# Steps across a nanobody interface with an Mth938-like domain

The target is an Mth938-like domain-containing protein from Pseudomonadota.

Target sequence: MKFSEEGKNTEQRIQAYGEDWVRINNQQLNQACIVSHNQLLTDWKVTHFSQLEPVQLKTLLDCDADVFIIGTGKKQQLPSPTIHRALIEQGKGFEIMTTAAACRTYNVLLGEGRKVACALFFDTGLVA

Starting nanobody, numbered sequentially along the chain: EVQLVESGGGLVQAGGSLRLSCVASGIKISSNQYAWYRQPPGNERDWVATISFAEAQYADSVKGRFTVSRDNAKNTLYLQMNSLEPEDTATYYCWDYRYAIWGQGTLVTVSS

Modelled complex:
């Protein structure tokens, strides 16, 4: 028996973005997600970058990618020591930046033919 | 051994300019992602600027006034600070994302 995915996309370009949203595959998203060249994951059980735990990070690191990009929201944030160590130890390249910059960087790397996976966090629900 | 050493801090009057340097040894500036952070007296360390693969990014409070750059030949990261204001007073640190290390910091004091 063959199990195949209908609607599977072979290219996942970020079409537009703002401070608290992104549009991918004609969907406007405002919750944490992962996008890579061959998938878009919207059921990621973490809300904000500061809440990221190793189990959620594993979802990103398991993507078929050679480089990882993490958008931390409107502001640049440092990962916890535990998360940072995991990023270093997995051995592939990674960069951490604002979510707007992450969207731009992802599209650049995708356009260059790189296998890139990008985690996008938003500030939705945060109070200043 | 891997080290980051900041320099160029000092006392400057409001409206003035200052250029900070961060010299790396034991690593190549060209191969890693770097950031500038600052710690105002009595406060937490705040993000200032990052230089990444595709672009540089800036905190809203410094956008248009500060510029991060690097000189790969000198293995040095720079922060050019223009139109300085008293609230820019802080100890400034450079940060290497790959080795998770800070420099020792350089103090900037902006007087009114």
């Amino acid at each position: 028996m063959k199990f195949s995915e209908e609607g599977k996309n072979t290219e996942q370009r970020i079409q537009a973005y703002g401070e608290d949203w992104v549009r991918i595959n004609n969907q406007q998203l405002n919750q944490a997600c992962i996008v890579s060249h061959n998938q878009l994951l919207t059921d990621w059980k973490v809300t904000h970058f500061s809440q990221l735990e190793p189990v959620q990070l594993k979802t990103l690191l398991d993507c078929d990618a050679d480089v990882f990009i993490i958008g931390t929201g409107k502001k640049q944030q440092l990962p916890s020591p535990t998360i940072h160590r995991a990023l270093i130890e997995q051995g592939k390249g990674f960069e951490i930046m604002t979510t707007a910059a992450a969207c731009r960087t992802y599209n650049v790397l995708l356009g260059e033919g790189r296998k890139v996976a990008c985690a996008l966090f938003f500030d939705t629900g945060l109070v200043a | 051994e891997v080290q980051l050493v900041e320099s160029g801090g000092g006392l400057v009057q409001a409206g003035g300019s200052l250029r900070l340097s961060c010299v790396a040894s034991g690593i190549k500036i060209s191969s890693n992602q770097y950031a500038w952070y600052r710690q105002p007296p009595g406060n937490e360390r705040d993000w200032v600027a990052t230089i990444s693969f595709a672009e540089a990014q800036y905190a809203d409070s410094v956008k248009g006034r500060f510029t991060v750059s690097r000189d790969n030949a000198k293995n040095t990261l720079y922060l050019q600070m223009n139109s300085l204001e008293p609230e820019d007073t802080a100890t400034y640190y450079c940060w290497d994302y790959r080795y998770a290390i800070w420099g020792q910091g350089t103090l900037v004091t902006v007087s009114s």

Every structure and every binding change here was computed: edits were judged by a structure prediction model's confidence in the interface, and nothing was tested in the lab.

## S52R and F53I

We began in CDR2 with two neighbouring edits, S52R and F53I. Predicted binding was much weaker, and the starting design stayed on as the parent.

In that parent, Ser52 only grazed the target's Glu95 and Met97. Phe53 did more: its backbone hydrogen-bonded to Glu95, and its ring packed against Leu109. With both edits in place, the model gave no pose it trusted, so the new contacts can't be read. Nor can we say which edit did the harm.

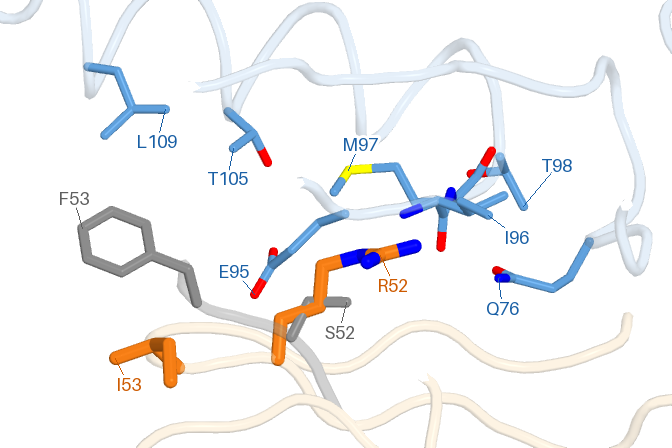
Close-up of S52R and F53I, with the variant laid onto the earlier design's pose; the old side chains are gray, the new ones orange, and the target's residues, including Glu95, Met97 and Leu109, blue. Each close-up shows one of several predicted models, with close polar atoms joined by dashes; the discussion ignores those that don't recur across predictions.

## A54L and Y99D

Next came A54L in CDR2 together with Y99D in CDR3. The predicted effect was positive, and both edits were carried into the new parent.

Ala54 had touched only Thr105 on a target helix. Leu54 kept that contact and added Val108, probably because its larger greasy side chain covered more of the surface. At 99, Tyr had made no steady contact, and Asp merely brushed Ile88. Around them, the binder's Trp47 gained packing on Lys75 and Tyr97 gained packing on Gln76, while Glu55 lost its packing on Ala101. The two edits came together, so the gain can't be divided between them.

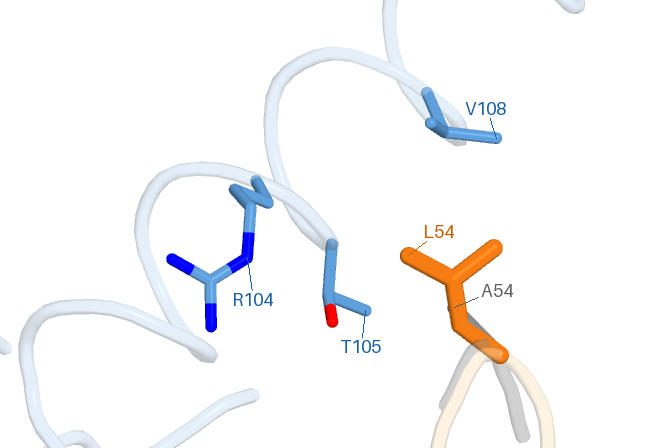
Close-up of A54L, with the target's Arg104, Thr105 and Val108.

## L54S

This step changed one residue, the newly placed Leu54, with the edit L54S. Predicted affinity decreased, so Leu54 stayed in the parent.

Leu54 had packed on Thr105 and Val108; Ser54 held no steady contact with the target. Tyr97 also lost its packing on Gln76. Serine is small and polar, so it probably could not replace the greasy cover that leucine had given this helix. Because the edit stood alone, it is direct predicted evidence that Leu suited position 54 better than Ser.

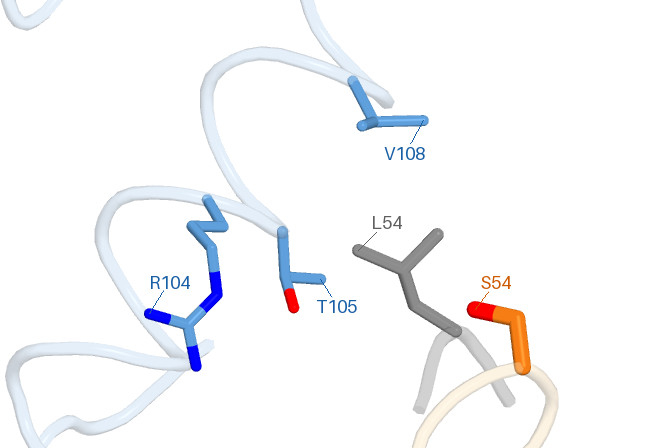
Close-up of L54S, with the target's Arg104, Thr105 and Val108.

## R98M

In CDR3, the single edit was R98M. Predicted binding was weaker, and the parent was unchanged.

Arg98 had lightly touched Ile88 and Phe94. Met98 packed properly on Phe94, which looks like an improvement if you watch only that residue. Elsewhere, though, the binder's Gln57 lost its hydrogen bond to Thr98. That lost polar contact may have outweighed the new greasy one, but the contacts don't settle the matter.

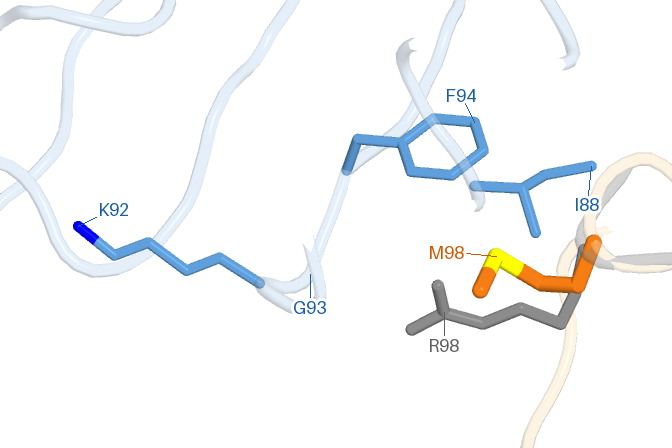
Close-up of R98M, with the target's Ile88, Lys92, Gly93 and Phe94.

## S52V and A100G

We returned to CDR2 with S52V and paired it with A100G in CDR3. The predicted effect was strongly negative, and neither edit was kept.

Ser52 still had only its light touch on Glu95 and Met97, while Ala100 packed on His84. The model could not place the double variant with confidence, so there were no new contacts to interpret. Glycine does remove alanine's small side chain, which may have cost the His84 contact, but the pairing hides how much that mattered.

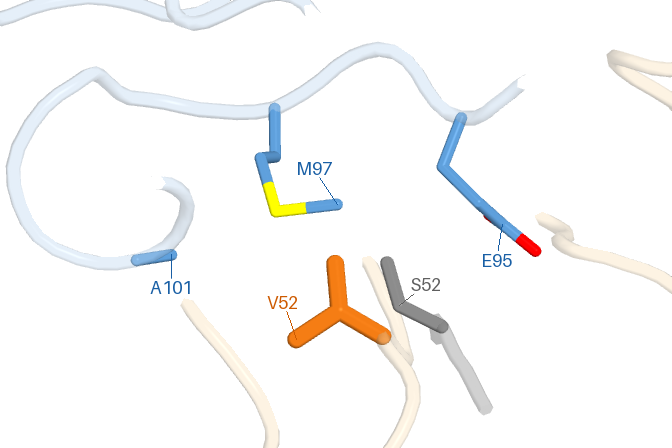
Close-up of S52V, with the target's Glu95, Met97 and Ala101.

## S52D and W95F

The edits here were S52D in CDR2 and W95F in CDR3. Predicted affinity decreased greatly, and the parent held.

Trp95 had packed on Leu78 and His84, and Phe95 kept both contacts. Asp52, by contrast, put a negative charge near the target's Glu95, also negative. Repulsion between the two may have contributed. Gln57 again lost its hydrogen bond to Thr98. Still, with two edits made at once, the preserved contacts of Phe95 don't prove that it was harmless.

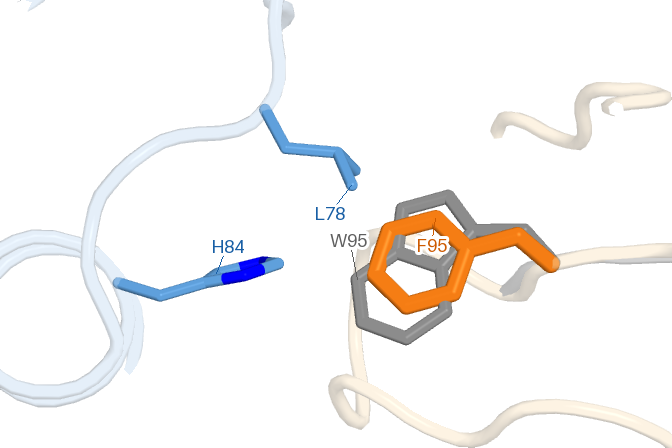
Close-up of W95F, with the target's Leu78 and His84.

## L54F and Y97L

This pair, L54F in CDR2 and Y97L in CDR3, put new greasy side chains at two contact positions. Predicted binding was much weaker, and the parent kept Leu54 and Tyr97.

Phe54 stayed on Thr105 but exchanged Val108 for Leu109. Leu97 kept the backbone hydrogen bond to His84 and packed on Phe94 and Ile96, but lost Tyr97's hydrogen bond to Gln76. Leucine has no hydroxyl group, so that loss was to be expected and may have hurt. Trp47 picked up a hydrogen bond to Gln76, while Gln33 lost its packing on Glu95. The shares of the two edits remain unknown.

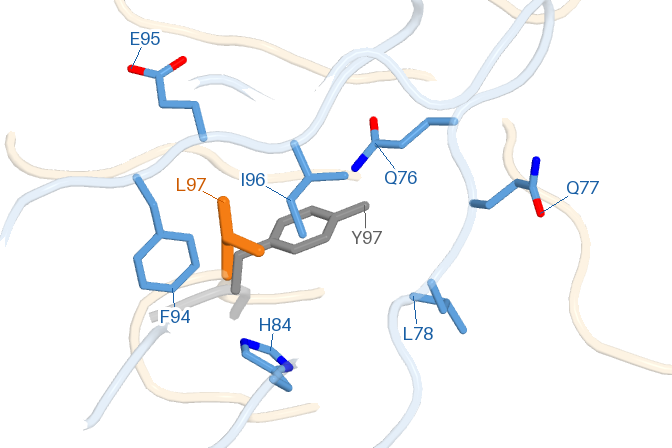
Close-up of Y97L, with target residues including Gln76, His84, Phe94 and Ile96.

## E55F and Y97F

Now E55F in CDR2 was joined by Y97F in CDR3. The predicted effect was strongly negative, and the parent stood.

Glu55 had formed a salt bridge with the target's Arg104. Phe55 packed on Arg104 and Thr105 instead, with no charge to pair. Phe97 kept the ring, the backbone hydrogen bond to His84 and good packing on Gln76, Leu78 and Ile96, but it lost the hydrogen bond to Gln76. Two polar contacts went at once, which probably explains much of the drop, though not which loss weighed more.

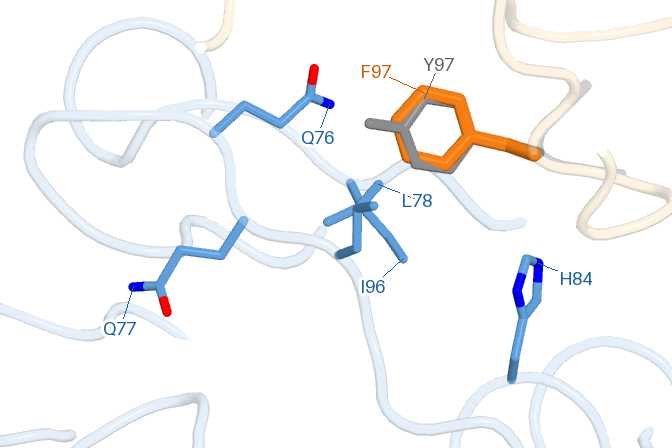
Close-up of Y97F, with the target's Gln76, Gln77, Leu78, His84 and Ile96.

## Q33W and E55Y

CDR1 entered the story with Q33W, accompanied by E55Y in CDR2. Predicted affinity fell sharply, and both original residues stayed.

Gln33 had packed on Glu95 while its side chain hydrogen-bonded to the backbone of Ile96. Glu55 had its salt bridge with Arg104. The model offered no reliable pose for the variant, so what replaced those contacts is unknown. Tyrosine carries no negative charge at neutral pH, so losing the salt bridge is one plausible reason; the part played by Trp33 can't be separated.

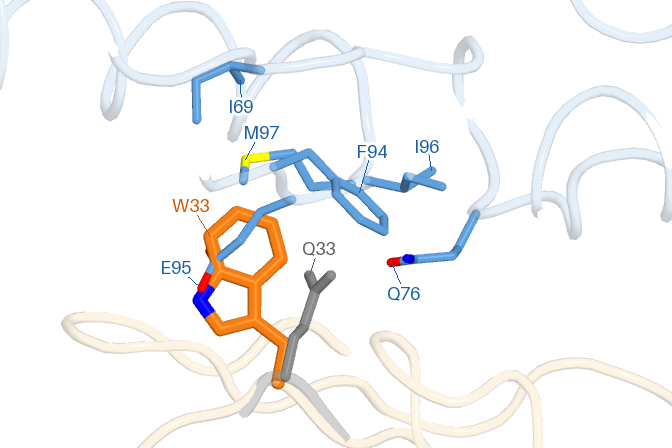
Close-up of Q33W, with the variant laid onto the earlier design's pose and target residues including Gln76, Glu95, Ile96 and Met97.

## S52P and Y97S

S52P in CDR2 and Y97S in CDR3 were tried together. Predicted binding was much weaker, and the parent went forward unaltered.

Ser52 had little contact to lose. Tyr97 had far more: a hydrogen bond to Gln76, packing on Gln76 and Ile96, and a backbone hydrogen bond to His84. No trustworthy pose came back, so we can't see which of these survived. Serine lacks tyrosine's large aromatic ring, and that may have mattered, but proline at 52 is an equally open suspect.

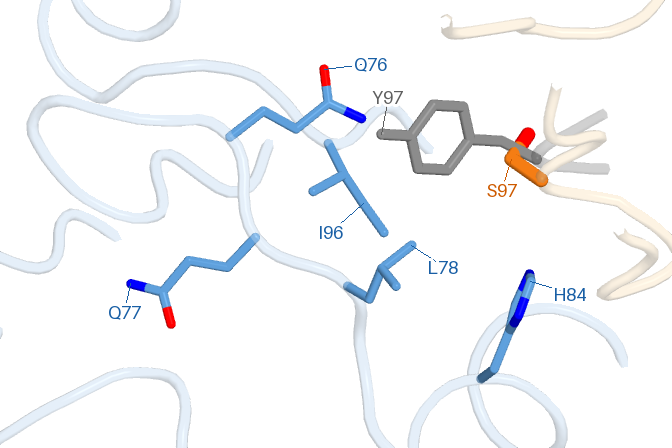
Close-up of Y97S, with the target's Gln76, Gln77, Leu78, His84 and Ile96.

## L54I and A100Q

The CDR2 edit L54I arrived with A100Q in CDR3. The predicted effect was strongly negative, and neither was adopted.

Leu54 had covered Thr105 and Val108, and Ala100 had packed on His84. Once more the model had no confidence in its placement of the variant. Isoleucine is as greasy as leucine and about the same size, so bulk and polarity offer no obvious complaint at 54. Glutamine is larger and more polar than alanine, which may have disturbed the spot near His84, but no single edit tested that.

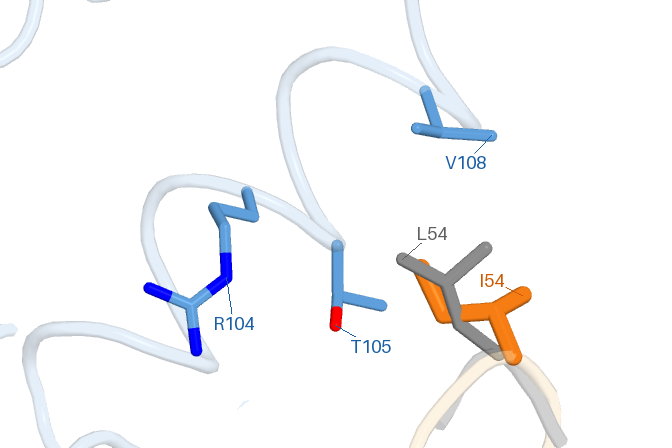
Close-up of L54I, with the target's Arg104, Thr105 and Val108.

## F53L and L54V

Two adjacent CDR2 residues changed in this step, F53L and L54V. Predicted binding was stronger, and both edits joined the parent.

Phe53 had packed on Glu95, Thr105 and Leu109. Leu53 kept only Leu109, along with the backbone hydrogen bond to Glu95. Val54 held Thr105 and Val108 and gained Leu109, so this pair of smaller greasy side chains still covered the helix. Tyr97 gained packing on Leu78. There were losses too: Trp47 let go of Lys75 and Thr98, and Thr50 lost a hydrogen bond to Gln76. The contact changes were mixed and don't fully explain the gain, which belongs to the pair.

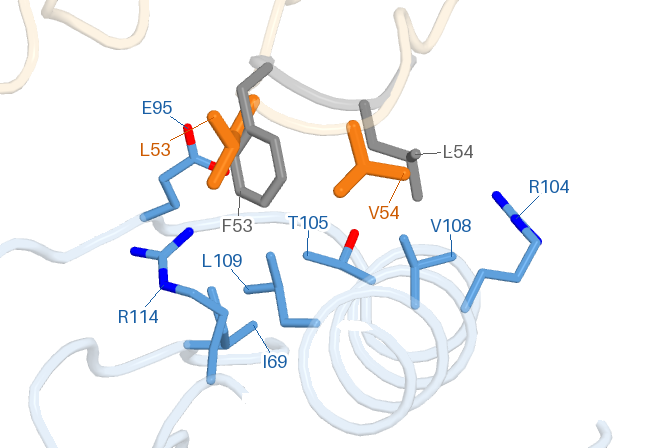
Close-up of F53L and L54V, with target residues including Glu95, Thr105, Val108 and Leu109.

## V54N and Y97S

Against the updated parent came V54N in CDR2 and Y97S in CDR3. Predicted affinity decreased greatly, and the parent did not change.

This time the binder settled in a different pose. Asn54 had no steady contact, where Val54 had packed on Thr105, Val108 and Leu109. Ser97 was left with a backbone-to-backbone hydrogen bond with Phe94, in place of Tyr97's links to Gln76, Leu78, His84 and Ile96. Putting a polar side chain at 54 and removing the aromatic one at 97 probably both loosened the original arrangement, in proportions we can't tell.

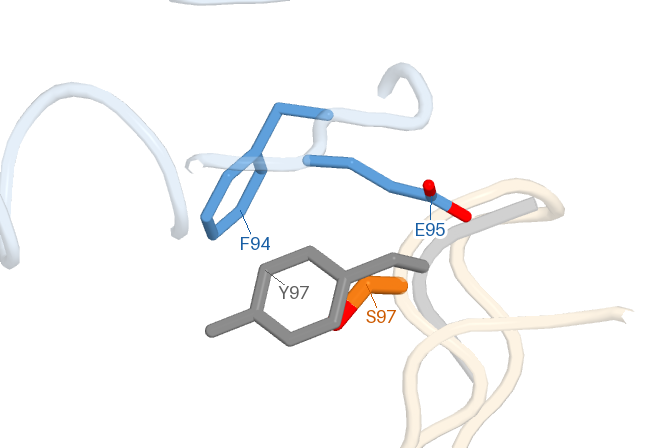
Close-up of Y97S, with the old binder laid onto the new pose and the target's Phe94 and Glu95.

## V54W and R98V

The next pair was V54W in CDR2 and R98V in CDR3. Predicted binding was much weaker, so Val54 and Arg98 remained.

Val54 had three greasy or partly greasy partners on the helix: Thr105, Val108 and Leu109. Arg98 only skimmed Ile88 and Phe94. The model returned no dependable pose. Tryptophan is far larger than valine and may simply have been too big for this place, but that is a guess from size, and R98V was changed alongside it.

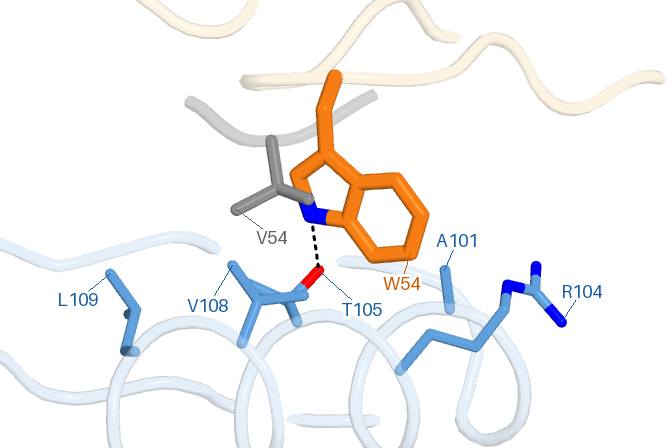
Close-up of V54W, with the target's Ala101, Arg104, Thr105, Val108 and Leu109.

## L53F and E55D

Both edits sat in CDR2: L53F, which restored the starting residue, and E55D, which kept the negative charge. The predicted effect was strongly negative, and the parent kept Leu53 and Glu55.

Asp55 still made the salt bridge with Arg104. Phe53, however, lost the backbone hydrogen bond to Glu95 and the packing on Leu109, leaving just a light touch on Glu95. Val54 also lost Leu109, and Tyr97 lost Leu78, while Trp47 gained Thr98. The weakened contacts around 53 probably mattered, but aspartate's shorter side chain may have shifted the loop as well.

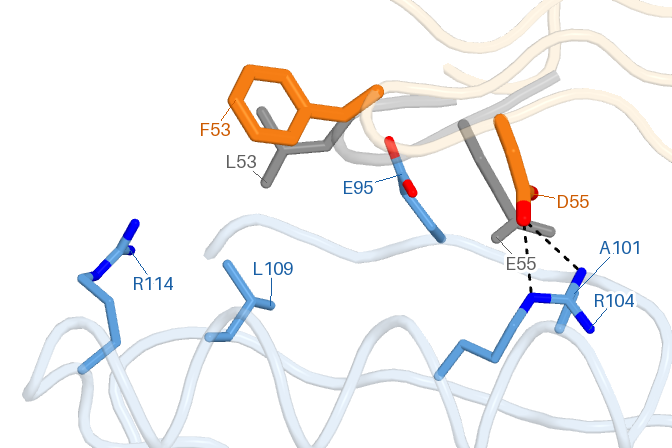
Close-up of L53F and E55D, with target residues including Glu95, Arg104 and Leu109.

## S52I and V54Y

CDR2 stayed in focus with S52I and V54Y. Predicted affinity fell sharply, and neither edit was carried on.

Some of the new contacts looked attractive. Ile52 packed on Met97, Tyr54 hydrogen-bonded to Glu112, and Thr50 packed on Gln76. But Tyr54 kept only Val108 of Val54's three packing partners, and the neighbouring Leu53 lost its backbone hydrogen bond to Glu95. The larger side chains probably displaced contacts that had already been working, with no way to apportion the cost.

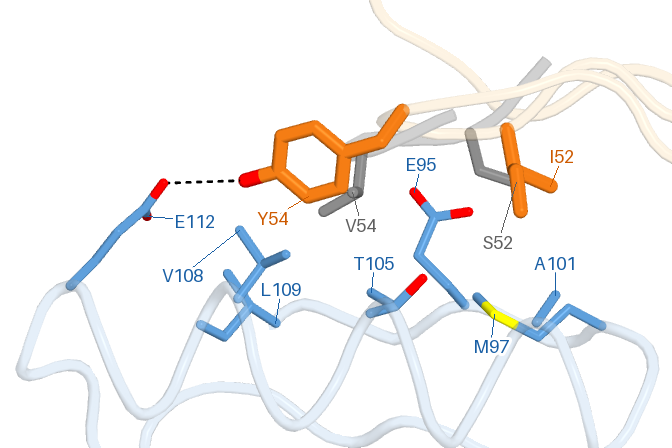
Close-up of S52I and V54Y, with target residues including Glu95, Met97, Val108 and Glu112.

## S52A and L53F

Here S52A was combined with another return to phenylalanine, L53F. Predicted binding was weaker, though the drop was less severe than in the previous step, and the parent stayed put.

Ala52 still grazed Glu95 but no longer touched Met97. Phe53 kept both the backbone hydrogen bond to Glu95 and the packing on Leu109. On paper, then, almost nothing was lost, and the contacts don't explain the result.

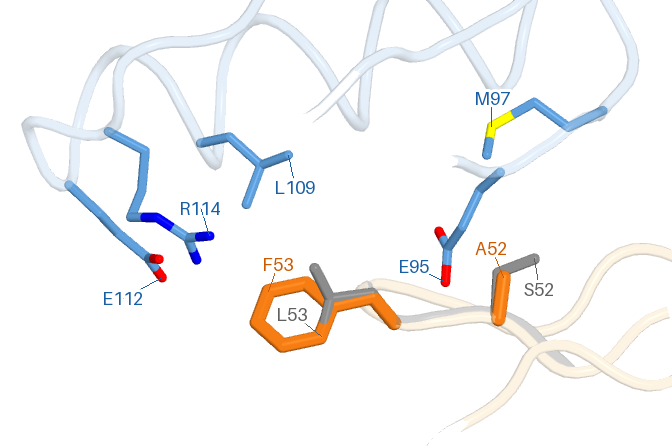
Close-up of S52A and L53F, with target residues including Glu95, Met97 and Leu109.

## Q57E

A single edit followed near the end of CDR2: Q57E. The predicted effect was positive, and Glu57 entered the parent.

Gln57 had packed on Ala101. Glu57 kept that contact and added packing on Thr98, plus hydrogen bonds to both Thr98's side chain and its backbone. The two side chains are nearly the same size, so the benefit probably came from glutamate's charged, polar end rather than from extra bulk. Tyr97 lost its packing on Leu78, but that did not cancel the predicted gain. Since nothing else was edited, the credit belongs to this substitution.

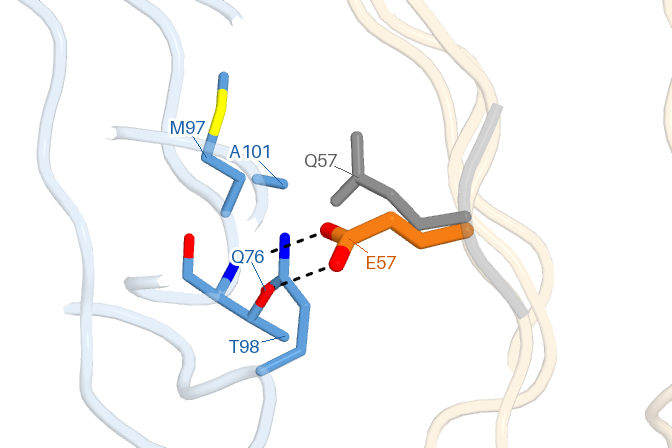
Close-up of Q57E, with the target's Gln76, Met97, Thr98 and Ala101.

## E55W

The last step was also a single CDR2 edit, E55W. Predicted binding was much weaker, and Glu55 was retained.

Trp55 did not lack contacts. It packed on Arg104, Thr105 and Val108 and hydrogen-bonded to Thr105, while Trp47 and Thr50 each gained a hydrogen bond to Gln76. What disappeared was Glu55's packing on Ala101 and its salt bridge with Arg104, and Val54 lost Val108. Tryptophan has no negative charge to offer Arg104, and the new contacts probably did not make up for that.

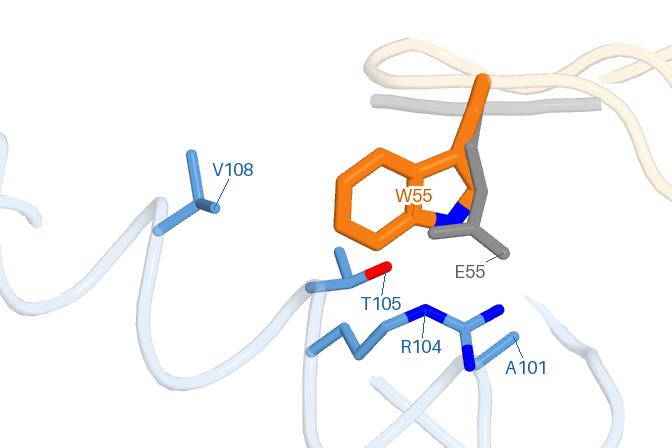
Close-up of E55W, with the target's Ala101, Arg104, Thr105 and Val108.

## The design that remained

The best design overall was the parent left after Q57E. Relative to the start it carried F53L, A54V, Q57E and Y99D, and its predicted binding was far stronger.

Final sequence: EVQLVESGGGLVQAGGSLRLSCVASGIKISSNQYAWYRQPPGNERDWVATISLVEAEYADSVKGRFTVSRDNAKNTLYLQMNSLEPEDTATYYCWDYRDAIWGQGTLVTVSS

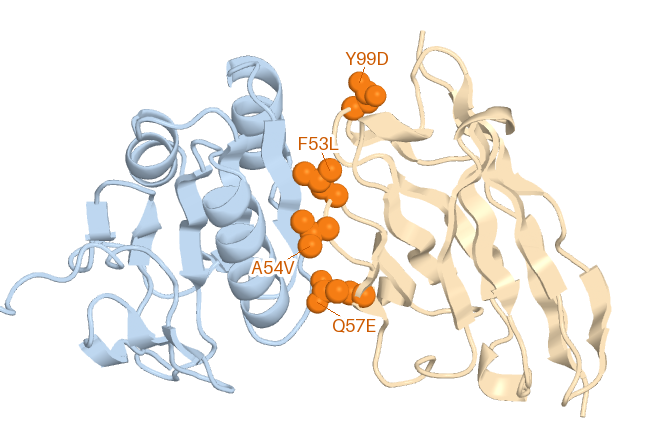
The whole final complex, with the target pale blue, the binder pale orange, and the side chains that differ from the start shown as orange spheres.

## What this target wants from a binder

The predictions favor a CDR2 that meets the target's helix with both grease and charge. At 54, facing Thr105 and Val108, they favor a modest greasy side chain. Leu beat Ser in a clean comparison, and Val arrived in a winning pair. Asn and the large aromatics did poorly, but always with a partner edit, and so did Ile, so shape there remains unsettled.

At 55, they favor a negative charge for Arg104. Trp failed alone, and Phe and Tyr failed in pairs. Asp kept the salt bridge but also fell short in a pair, so Glu is the safer choice. At 57, Glu is favored over Gln for its hold on Thr98. At 53, Leu is the better-supported choice, though every test there was paired.

In CDR3, the predictions favor Tyr97, whose ring and hydroxyl serve Ile96 and Gln76; Leu, Phe and Ser all came with losses, never alone. Trp95 on Leu78 and His84, Ala100 on His84, and Gln33 in CDR1, reaching Glu95 and Ile96, are sensible to keep, though their replacements were tested only in pairs. Arg98 is favored over Met, for reasons the contacts leave unclear, and the value of Asp99 was never isolated.

Finally, be wary of edits at Ser52. It touches little, yet all six replacements appeared in weaker pairs, so none has support. The broader caution is to avoid trading a charge pair or a well-placed hydrogen bond for sheer bulk: here, a longer list of contacts did not always mean stronger predicted binding.